# Designing an antibody against an ACB domain-containing protein

The target is an ACB domain-containing protein from leotiomyceta: MVTQSEAFKKAAEESKQLTSKPSNEDLLEIYALYKIGTGEDVEKAPAPGGKAKLKAWQKAVDDGITVEQAQEKYVAKVEEMKTTYGFDANKQPEAVGQE

The starting Fv, numbered sequentially along each chain (H: marks heavy, L: light, and target residues have no prefix): VH: QVQLQQSDAELVKPGASVKISCKASGYTFTLYRMHWVKQKPEQGLEWIGYIFPLNGETKYNEKFKGKATLTADKSSSTAYMQLNSLTSEDSAVYFCKMGHSYYWGQGTTLTVSS VL: DIVMTQSQKFMSTSLGNRVSVTCKASQNVNDRLAWFQQKPGQSPKTLIYSADIRSSGVPDRFTGSGSGTDFTLTINNVQSEDLAEYFCQQYYDDPRTFGGGTKLEIK

This is the structural model for those sequences.
């Protein structure tokens, strides 16, 4: 089982509370980092649709990003996205790059 | 440079067991399934199963349940396949294979002979 | 089990030509289809996954197409090093299964 840092878990919750819609590039990046950070198996990527998500995830794995690095990079990216897209801790969460 | 280095060829007697190793280097061992494949001369390829080294999850082709056991050692980046109760039908080349998209080991020839 | 059929066991071509290797699945496998190349005396090498995505380091002249049950590996501008056997594999449903192979000869 993969241990998730408290910072990573917090970032995962905060990524659902952005106040404007992130770019597709940013969504793909946090998707890939999240999947690696949770220790998910890239061969379980959904069959219908999602080729862009599969490519982003596979590329990050191929680039040698470790589980620990992915968690750290995810935290940093979500903090950047909070600044870029706005953040409201009271907003009702919506799915963002975690499916 | 990705490399999957398999253990040397084995010559064994019927009824014995063998453990074939696959040492990985050049990539993040834990993030890719390690698949095992059987190839008999002049015949096709058969999928045996996989292990996901990060969490130890395994899945087997039903044909090979009880015949093959897959394990992995994260600290040495090495996957293993043990084959039990060997018969002449188990004589083949066995490959380890990284994920669905990348590299294969060089193969380990197993000969089961009386 | 899903049966993968490569109806062409042998193919012969000349340098520079285009060839197409076909693979048919006995039931829908969506895009969960890979292509492998095995040169004489060597282990297999993955060319294509997800039906049309080239693995890293695979030349552009290899392309995959198709979905569902009918798949094609196309080799453009055939080179002498393409002398090999080509296998398809579905990974949609377990057990994962391979086609019987197509041997490509170069005149």
């Amino acid at each position: 089982m993969v241990t998730q840092s408290e910072a990573f878990k917090k970032a995962a919750e905060e990524s659902k509370q952005l106040t404007s819609k992130p770019s597709n590039e940013d969504l793909l990046e946090i998707y890939a980092l999240y999947k690696i950070g949770t220790g998910e198996d890239v061969e379980k990527a959904p069959a219908p649709g999602g080729k862009a998500k599969l490519k982003a995830w596979q590329k990050a794995v191929d680039d040698g990003i470790t589980v620990e690095q992915a968690q750290e990079k995810y935290v940093a990216k979500v903090e950047e996205m909070k600044t870029t897209y706005g953040f409201d801790a009271n907003k009702q969460p919506e799915a963002v790059g975690q499916e | 440079q990705v490399q999957l280095q398999q253990s040397d060829a084995e010559l064994v007697k019927p009824g014995a067991s063998v453990k074939i190793s696959c040492k990985a280097s050049g990539y993040t061992f834990t993030l890719y399934r390690m698949h095992w494949v059987k190839q008999k001369p002049e015949q096709g390829l058969e999928w045996i199963g996989y292990i996901f080294p990060l969490n130890g999850e395994t899945k087997y082709n039903e044909k090979f349940k009880g015949k093959a056991t897959l394990t992995a050692d994260k600290s040495s980046s090495t996957a293993y396949m043990q084959l039990n109760s060997l018969t002449s039908e188990d004589s083949a080349v066995y490959f380890c294979k990284m994920g669905h998209s990348y590299y294969w080991g060089q193969g380990t020839t197993l000969t089961v002979s009386s | 089990d899903i049966v993968m059929t490569q109806s062409q066991k042998f193919m012969s071509t000349s340098l520079g030509n285009r060839v197409s290797v076909t693979c048919k699945a006995s039931q829908n496998v969506n895009d969960r289809l890979a292509w492998f190349q095995q040169k004489p005396g060597q282990s297999p090498k993955t060319l294509i996954y997800s039906a049309d995505i080239r693995s890293s380091g695979v030349p552009d002249r290899f392309t995959g197409s198709g979905s569902g049950t009918d798949f094609t590996l196309t080799i453009n501008n055939v080179q002498s090093e393409d002398l090999a056997e080509y296998f398809c594999q579905q990974y949609y449903d377990d057990p994962r299964t391979f086609g019987g192979g197509t041997k490509l000869e170069i005149k």

All structures here are computed, and every verdict on stronger, weaker or unchanged binding is a prediction, not a measurement.

## H:R33P + H:F52R + H:Y102R

Q: What happens with proline in CDR-H1 and arginines in CDR-H2 and CDR-H3?

A: This candidate is predicted to impair binding. In the parent sequence, H:R33 forms a salt bridge with target D41 and rests against E43, while H:F52 lies against E40 and D41. H:Y102 has no stable contact. The candidate cannot be placed reliably, so the cause is uncertain, but proline cannot supply the positive charge that suits this acidic patch.

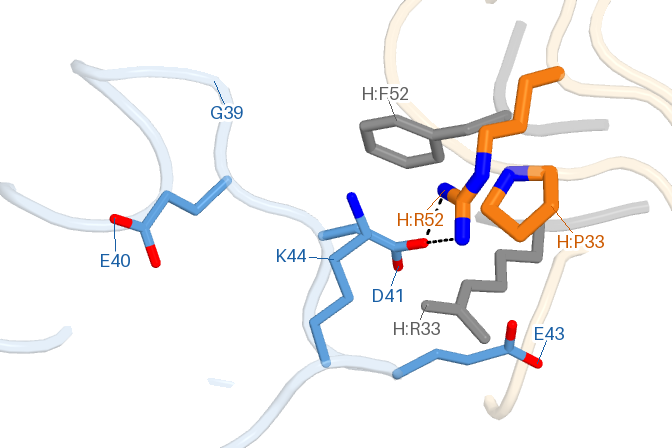
H:R33P and H:F52R are shown near target E40, D41 and E43, with old side chains gray, new ones orange and target residues blue. Dashes in these pictures mark polar contacts in a single prediction; a bond that most other predictions lack is treated as absent in the text.

## H:Y32F + L:R32W + L:D52L

Q: How do three more hydrophobic side chains fare?

A: They are computed to be strongly unfavorable. H:Y32 hydrogen-bonds to target D62 and the V61 and D62 backbone, L:R32 hydrogen-bonds to the A45 and P46 backbone, and L:D52 forms a salt bridge with K51. No dependable model of the new complex emerges. Stripping these polar groups together may be the problem, though no single substitution can be blamed.

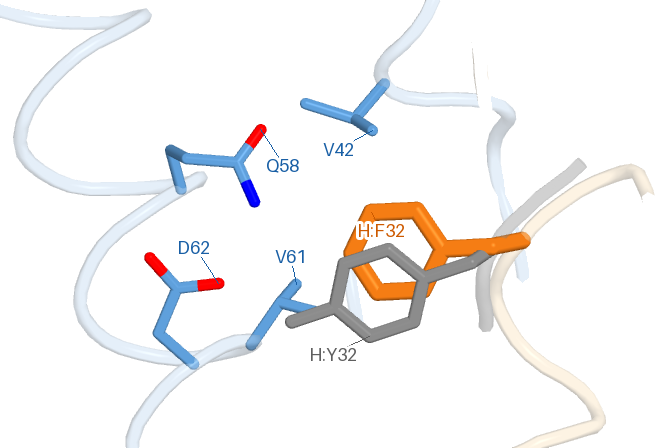
H:Y32F is shown with target Q58, V61 and D62.

## H:L54H + H:H100Y + H:Y102F

Q: What about changing CDR-H2 along with two CDR-H3 rings?

A: The combination is predicted to impair binding. In the parent sequence, H:L54 nestles against target V2, G39 and V67, and H:H100 touches E43. Polar histidine may suit that nonpolar patch less well than leucine, but the candidate's placement is too uncertain to tell.

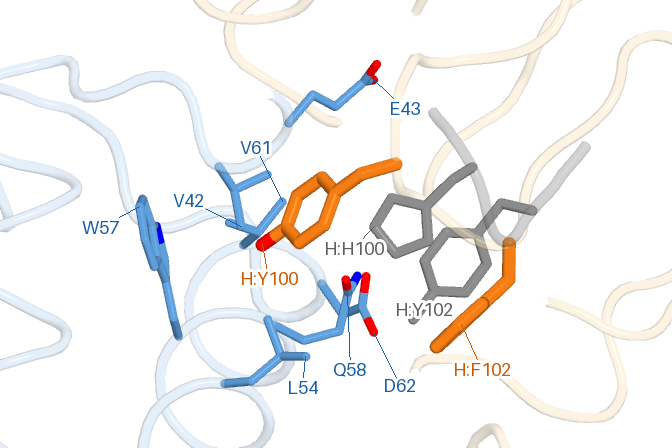
H:H100Y and H:Y102F are shown near target V42, E43, L54 and Q58.

## H:L54I + H:G99D + H:Y102H

Q: What follows from isoleucine in CDR-H2, with aspartate and histidine in CDR-H3?

A: A large loss of binding is predicted. H:G99 only grazes target E43, so aspartate could bring a bulkier, like-charged group beside it. Isoleucine also changes the shape offered to V2, G39 and V67. Both explanations are inferences, as this candidate has no trustworthy bound model.

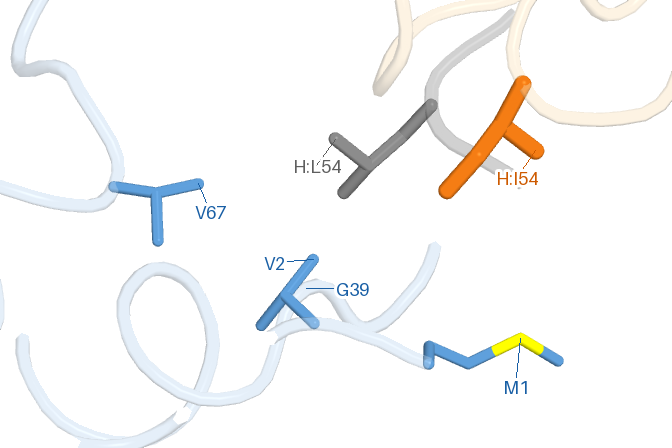
H:L54I is shown with target M1, V2, G39 and V67.

## H:Y32Q

Q: What does glutamine do in place of this CDR-H1 tyrosine?

A: It is predicted to improve binding. The tyrosine's hydrogen bonds to target V61 and D62 give way to one with Q58, while packing against V61 remains. A flexible amide plausibly pairs well with another glutamine on this helix. Elsewhere, L:Y49 gains contact with Q58 and H:L31 with V67, while H:F52 leaves E40 and H:H100 eases away from E43. This candidate becomes the parent sequence.

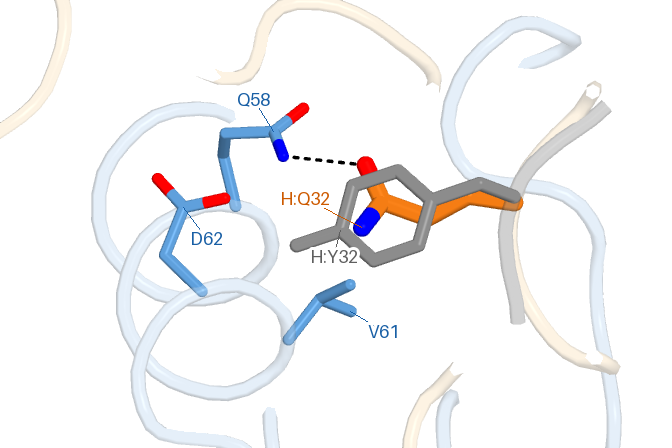
H:Y32Q is shown with target Q58, V61 and D62.

## H:M34I

Q: Does exchanging one hydrophobic CDR-H1 residue for another matter?

A: The change is computed to be favorable and is carried forward. Neither residue touches the target consistently, so contacts do not explain the gain. The stiffer isoleucine might support the loop from within.

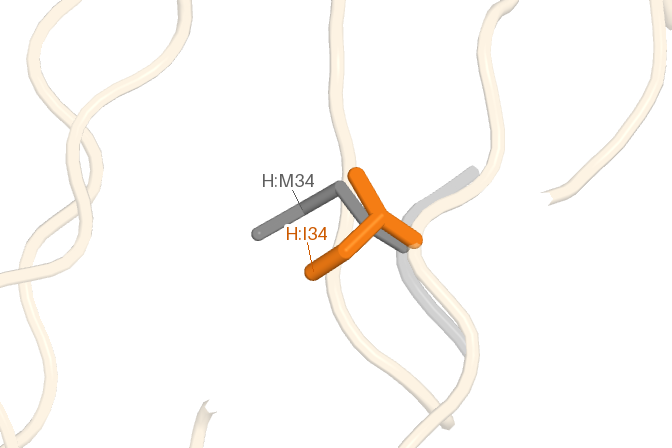
H:M34I is shown, with no target residue near enough to draw.

## H:H100Y + L:Y49F + L:D93S

Q: How does tyrosine in CDR-H3 fare alongside substitutions in the light framework and CDR-L3?

A: Together they are predicted to improve binding, and all three join the parent sequence. Where histidine only brushed target E43 and Q58, H:Y100 packs against both and against V42. L:F49 keeps the Q58 contact and adds L54, while position L:93 stays clear of the target. H:L31 trades V67 for I36.

Fuller aromatic coverage of these helices may explain the gain, although no substitution is isolated. H:H100Y also appeared in an earlier unfavorable candidate, so its context matters.

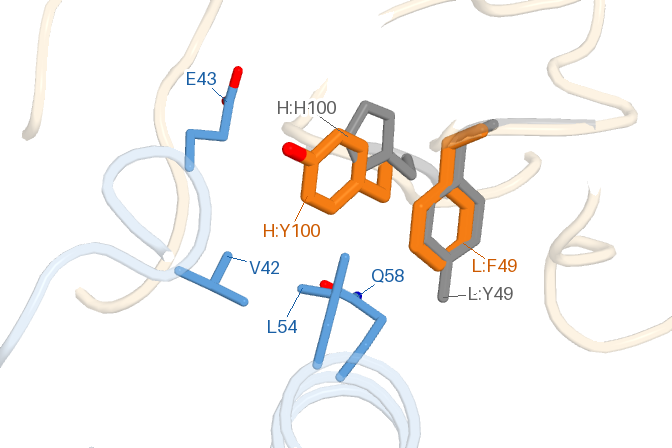
H:H100Y and L:Y49F are shown with target V42, E43, L54 and Q58.

## H:Y100D + L:I53T + L:R96I

Q: What if CDR-H3 takes an acid, CDR-L2 a threonine and CDR-L3 an isoleucine?

A: This set is computed to be highly unfavorable. H:D100 makes a backbone hydrogen bond to target E43, but puts like charges together and gives up V42 and Q58. L:I96 loses arginine's salt bridge with E43, and L:T53 loses isoleucine's packing on K51, L54 and K55. Poorer charge matching and thinner packing could both contribute.

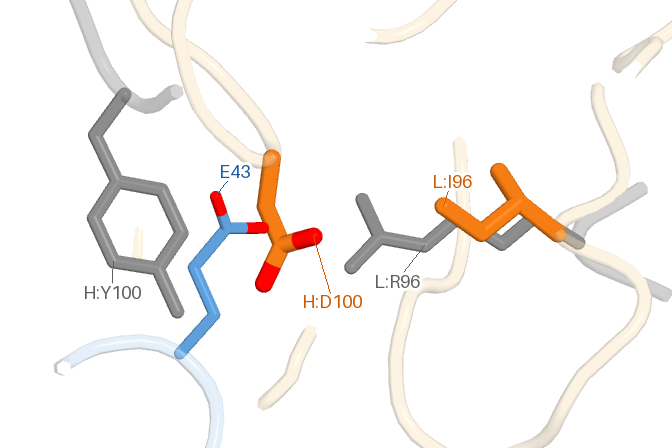
H:Y100D and L:R96I are shown near target E43, with the old binder overlaid on the new pose.

## H:G99K

Q: What comes of replacing the CDR-H3 glycine with lysine?

A: It is predicted to impair binding severely. Lysine gains a salt bridge with target E43, as does H:R33, but L:R32 loses its hydrogen bond to A45 and L:I53 loses L54. The position may need glycine's small size or backbone freedom, which would also fit the poor showing of the candidate with aspartate here.

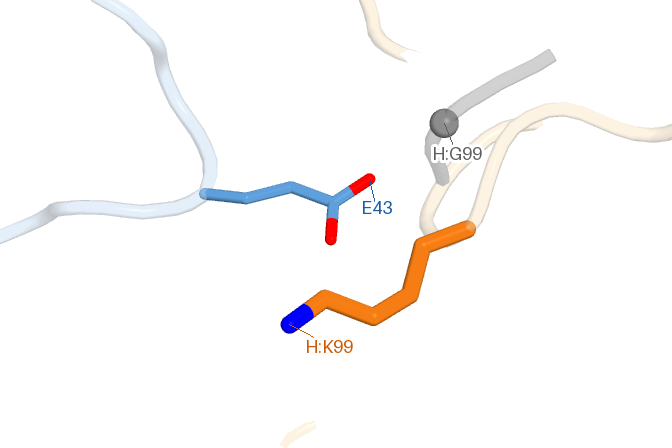
H:G99K is shown with target E43.

## H:R33Y + H:L54F + H:N55Q

Q: How do two new aromatic rings and a longer amide fare in CDR-H1 and CDR-H2?

A: Much weaker binding is predicted. Tyrosine cannot reproduce the salt bridge from H:R33 to target D41. The other substitutions enlarge H:L54, which touches V2 and G39, and H:N55, which touches M1. Lost charge or crowding could be responsible, but no reliable complex is available to decide.

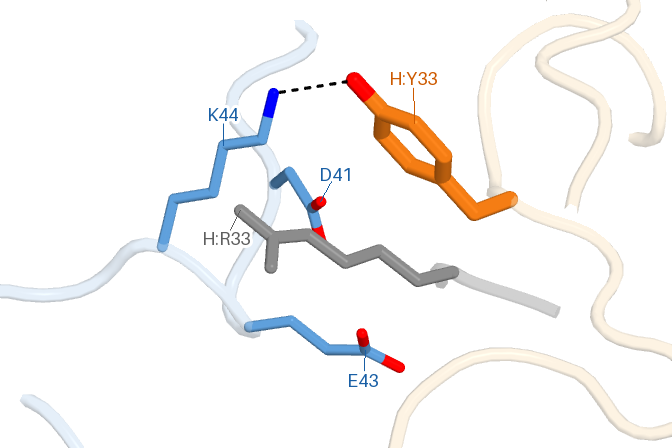
H:R33Y is shown with target D41, E43 and K44.

## L:R32Y

Q: What does tyrosine do in place of this CDR-L1 arginine?

A: It is computed to be roughly neutral, so the parent sequence stands. The hydrogen bond to the target A45 backbone disappears, while packing on A47 persists. That bond appears dispensable when a ring still covers this loop.

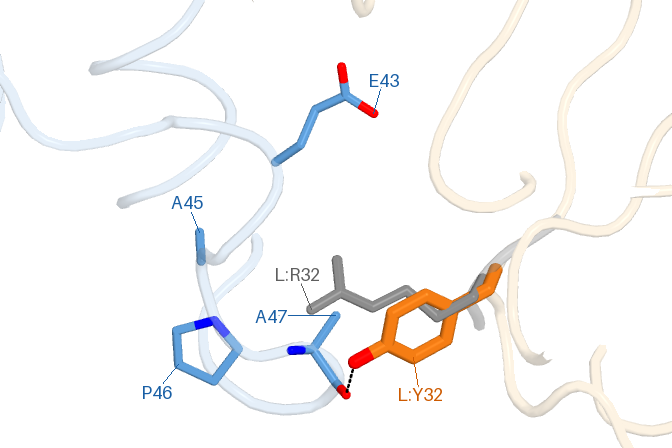
L:R32Y is shown with target A45, P46 and A47.

## L:D31S

Q: And serine in place of the neighboring aspartate?

A: Predicted binding hardly changes, and the substitution is not kept. L:D31 packs against target K51 and forms a salt bridge with it, whereas serine makes no lasting contact. L:D52 also pairs with K51, which may make this bridge redundant.

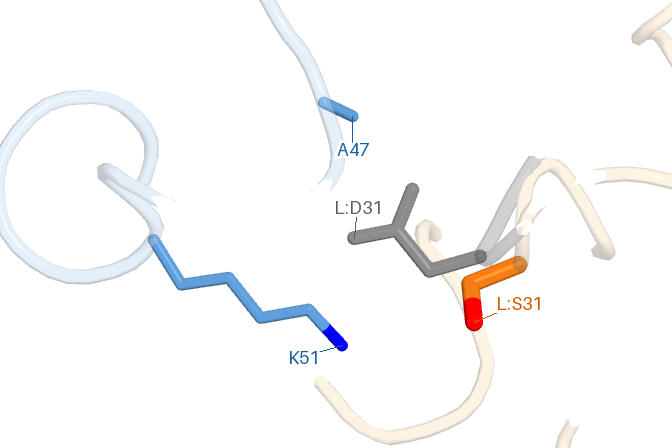
L:D31S is shown with target A47 and K51.

## H:R33T + H:I34M + L:R32Y

Q: What happens when the CDR-L1 tyrosine accompanies two CDR-H1 substitutions?

A: The candidate is predicted to impair binding greatly. H:T33 hydrogen-bonds to target E43 but loses the D41 salt bridge. L:Y32 touches A47 and P48 and hydrogen-bonds to the A47 backbone. Since L:R32Y alone was neutral, suspicion falls on the heavy chain, where the arginine is gone and H:I34M undoes an earlier gain.

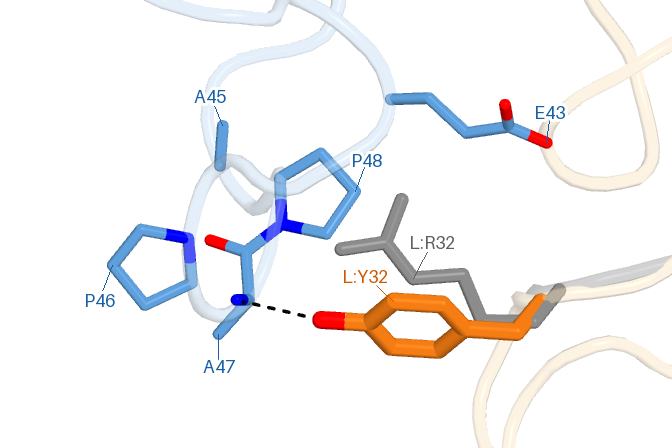
L:R32Y is shown with target A45, A47 and P48.

## L:F49W

Q: Does a larger ring at this framework position make a difference?

A: It is predicted to leave binding about the same, and phenylalanine stays. Tryptophan covers the same target residues, L54 and Q58, while L:I53 loses L54 and H:L31 loses I36. The extra bulk seems to be accommodated without adding anything.

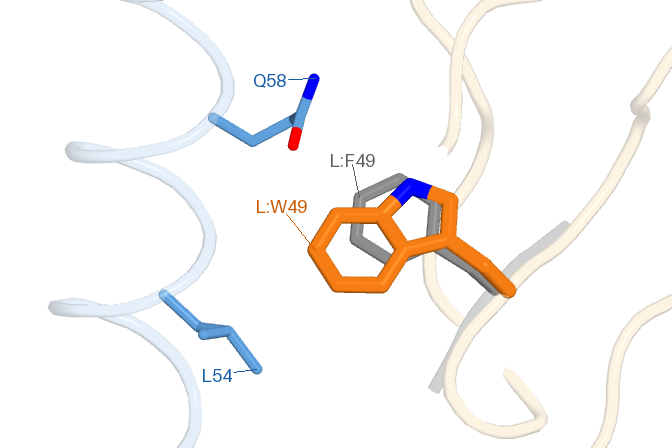
L:F49W is shown with target L54 and Q58.

## L:I53F

Q: What does an aromatic ring do in CDR-L2?

A: The computed effect is negligible, so isoleucine is retained. Both side chains lie against target K51, L54 and K55. Leucine and the lysines' hydrocarbon stems offer a surface that apparently accepts either hydrophobic shape.

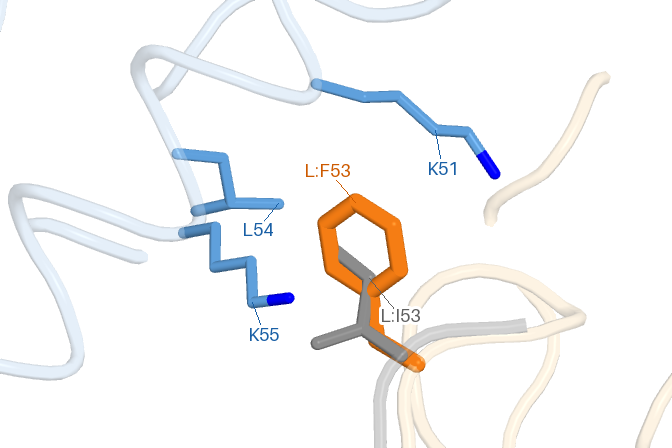
L:I53F is shown with target K51, L54 and K55.

## H:G99A + L:F49D + L:I53F

Q: How does that ring fare with alanine in CDR-H3 and an acid in the framework?

A: The trio is computed to be unfavorable. L:D49 forms a salt bridge with target K55 but abandons L54 and Q58, and L:F53 keeps only K55. H:A99 presses against E43, while H:Y100 loses V42 and E43. As L:I53F alone was neutral, the missing ring at L:49 or added bulk at H:99 is the likelier cause.

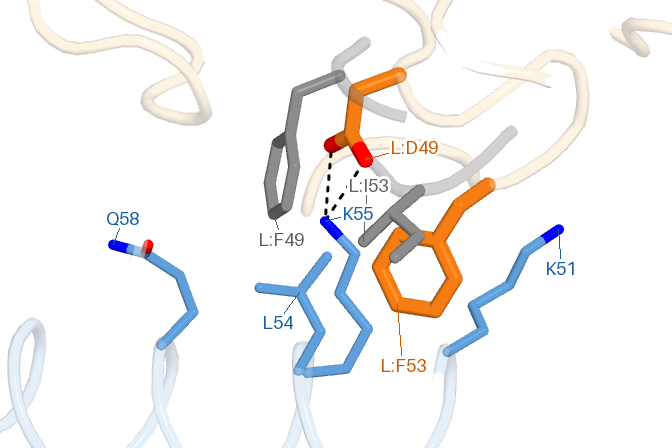
L:I53F and L:F49D are shown with target K51, L54, K55 and Q58.

## L:S56L

Q: What about leucine in place of this CDR-L2 serine?

A: No clear change in binding is predicted, and the parent sequence is kept. Both residues touch target D62, whose carboxylate offers little to a hydrophobic side chain. H:R33 gains a salt bridge with E43, without evident benefit.

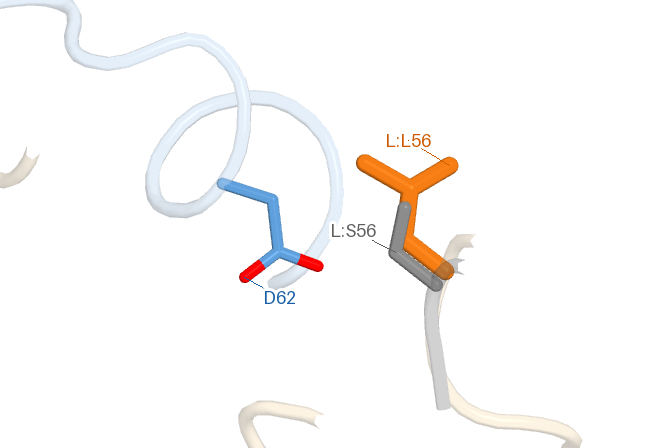
L:S56L is shown with target D62.

## L:D31L

Q: What does leucine do in place of the CDR-L1 aspartate?

A: It is computed to be sharply unfavorable. Leucine leaves target K51 and settles against P48. Meanwhile, H:Y100 loses V42 and Q58, and H:L54 loses G39. Serine gave up the same salt bridge without a predicted cost, so the likelier explanation is that a bulky hydrophobic group shifts the antibody's fit.

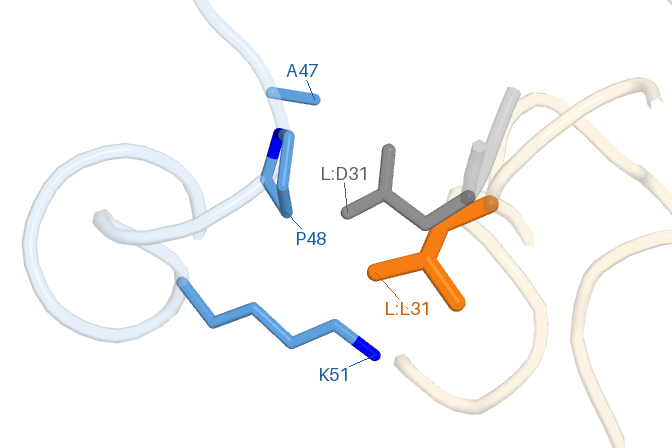
L:D31L is shown with target A47, P48 and K51.

## What the predictions favor

The best design carries H:Y32Q + H:M34I + H:H100Y + L:Y49F + L:D93S. It is predicted to bind far better than the start, with a confidently modelled interface.

Its sequence is: VH: QVQLQQSDAELVKPGASVKISCKASGYTFTLQRIHWVKQKPEQGLEWIGYIFPLNGETKYNEKFKGKATLTADKSSSTAYMQLNSLTSEDSAVYFCKMGYSYYWGQGTTLTVSS VL: DIVMTQSQKFMSTSLGNRVSVTCKASQNVNDRLAWFQQKPGQSPKTLIFSADIRSSGVPDRFTGSGSGTDFTLTINNVQSEDLAEYFCQQYYSDPRTFGGGTKLEIK

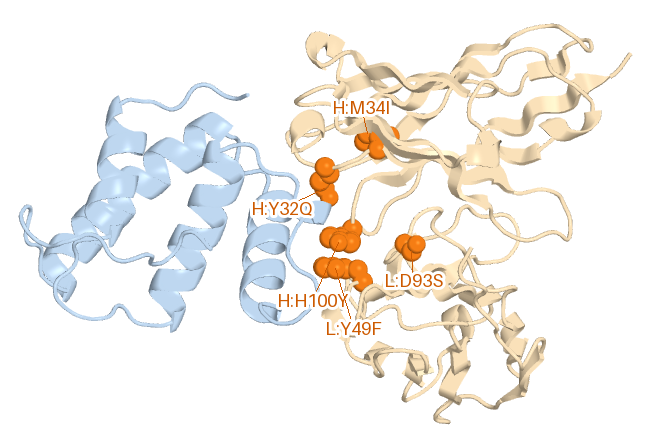
The final complex is shown with the target pale blue, the binder pale orange and side chains that differ from the start as orange spheres.

Around target D41 and E43, the predictions favor positive and hydrogen-bonding partners: H:R33, L:R96 and H:H35. Every candidate replacing either arginine fares worse, though always with other substitutions present.

Along the helix from target K51 to V61, they favor hydrophobic packing with a well-placed amide. H:Q32 hydrogen-bonds to Q58, H:Y100 spans V42, E43 and Q58, an aromatic ring at L:49 covers L54 and Q58, and isoleucine or phenylalanine serves at L:53. L:D52 supplies an acid for K51, and H:L54 covers V2 and G39. Isoleucine is preferred at H:34 despite making no steady contact.

The models tolerate arginine or tyrosine at L:32, serine or leucine at L:56, and a small polar residue at L:31. They argue against leucine at L:31, replacing glycine at H:99, placing acids beside target E43, and giving up established packing for a new salt bridge.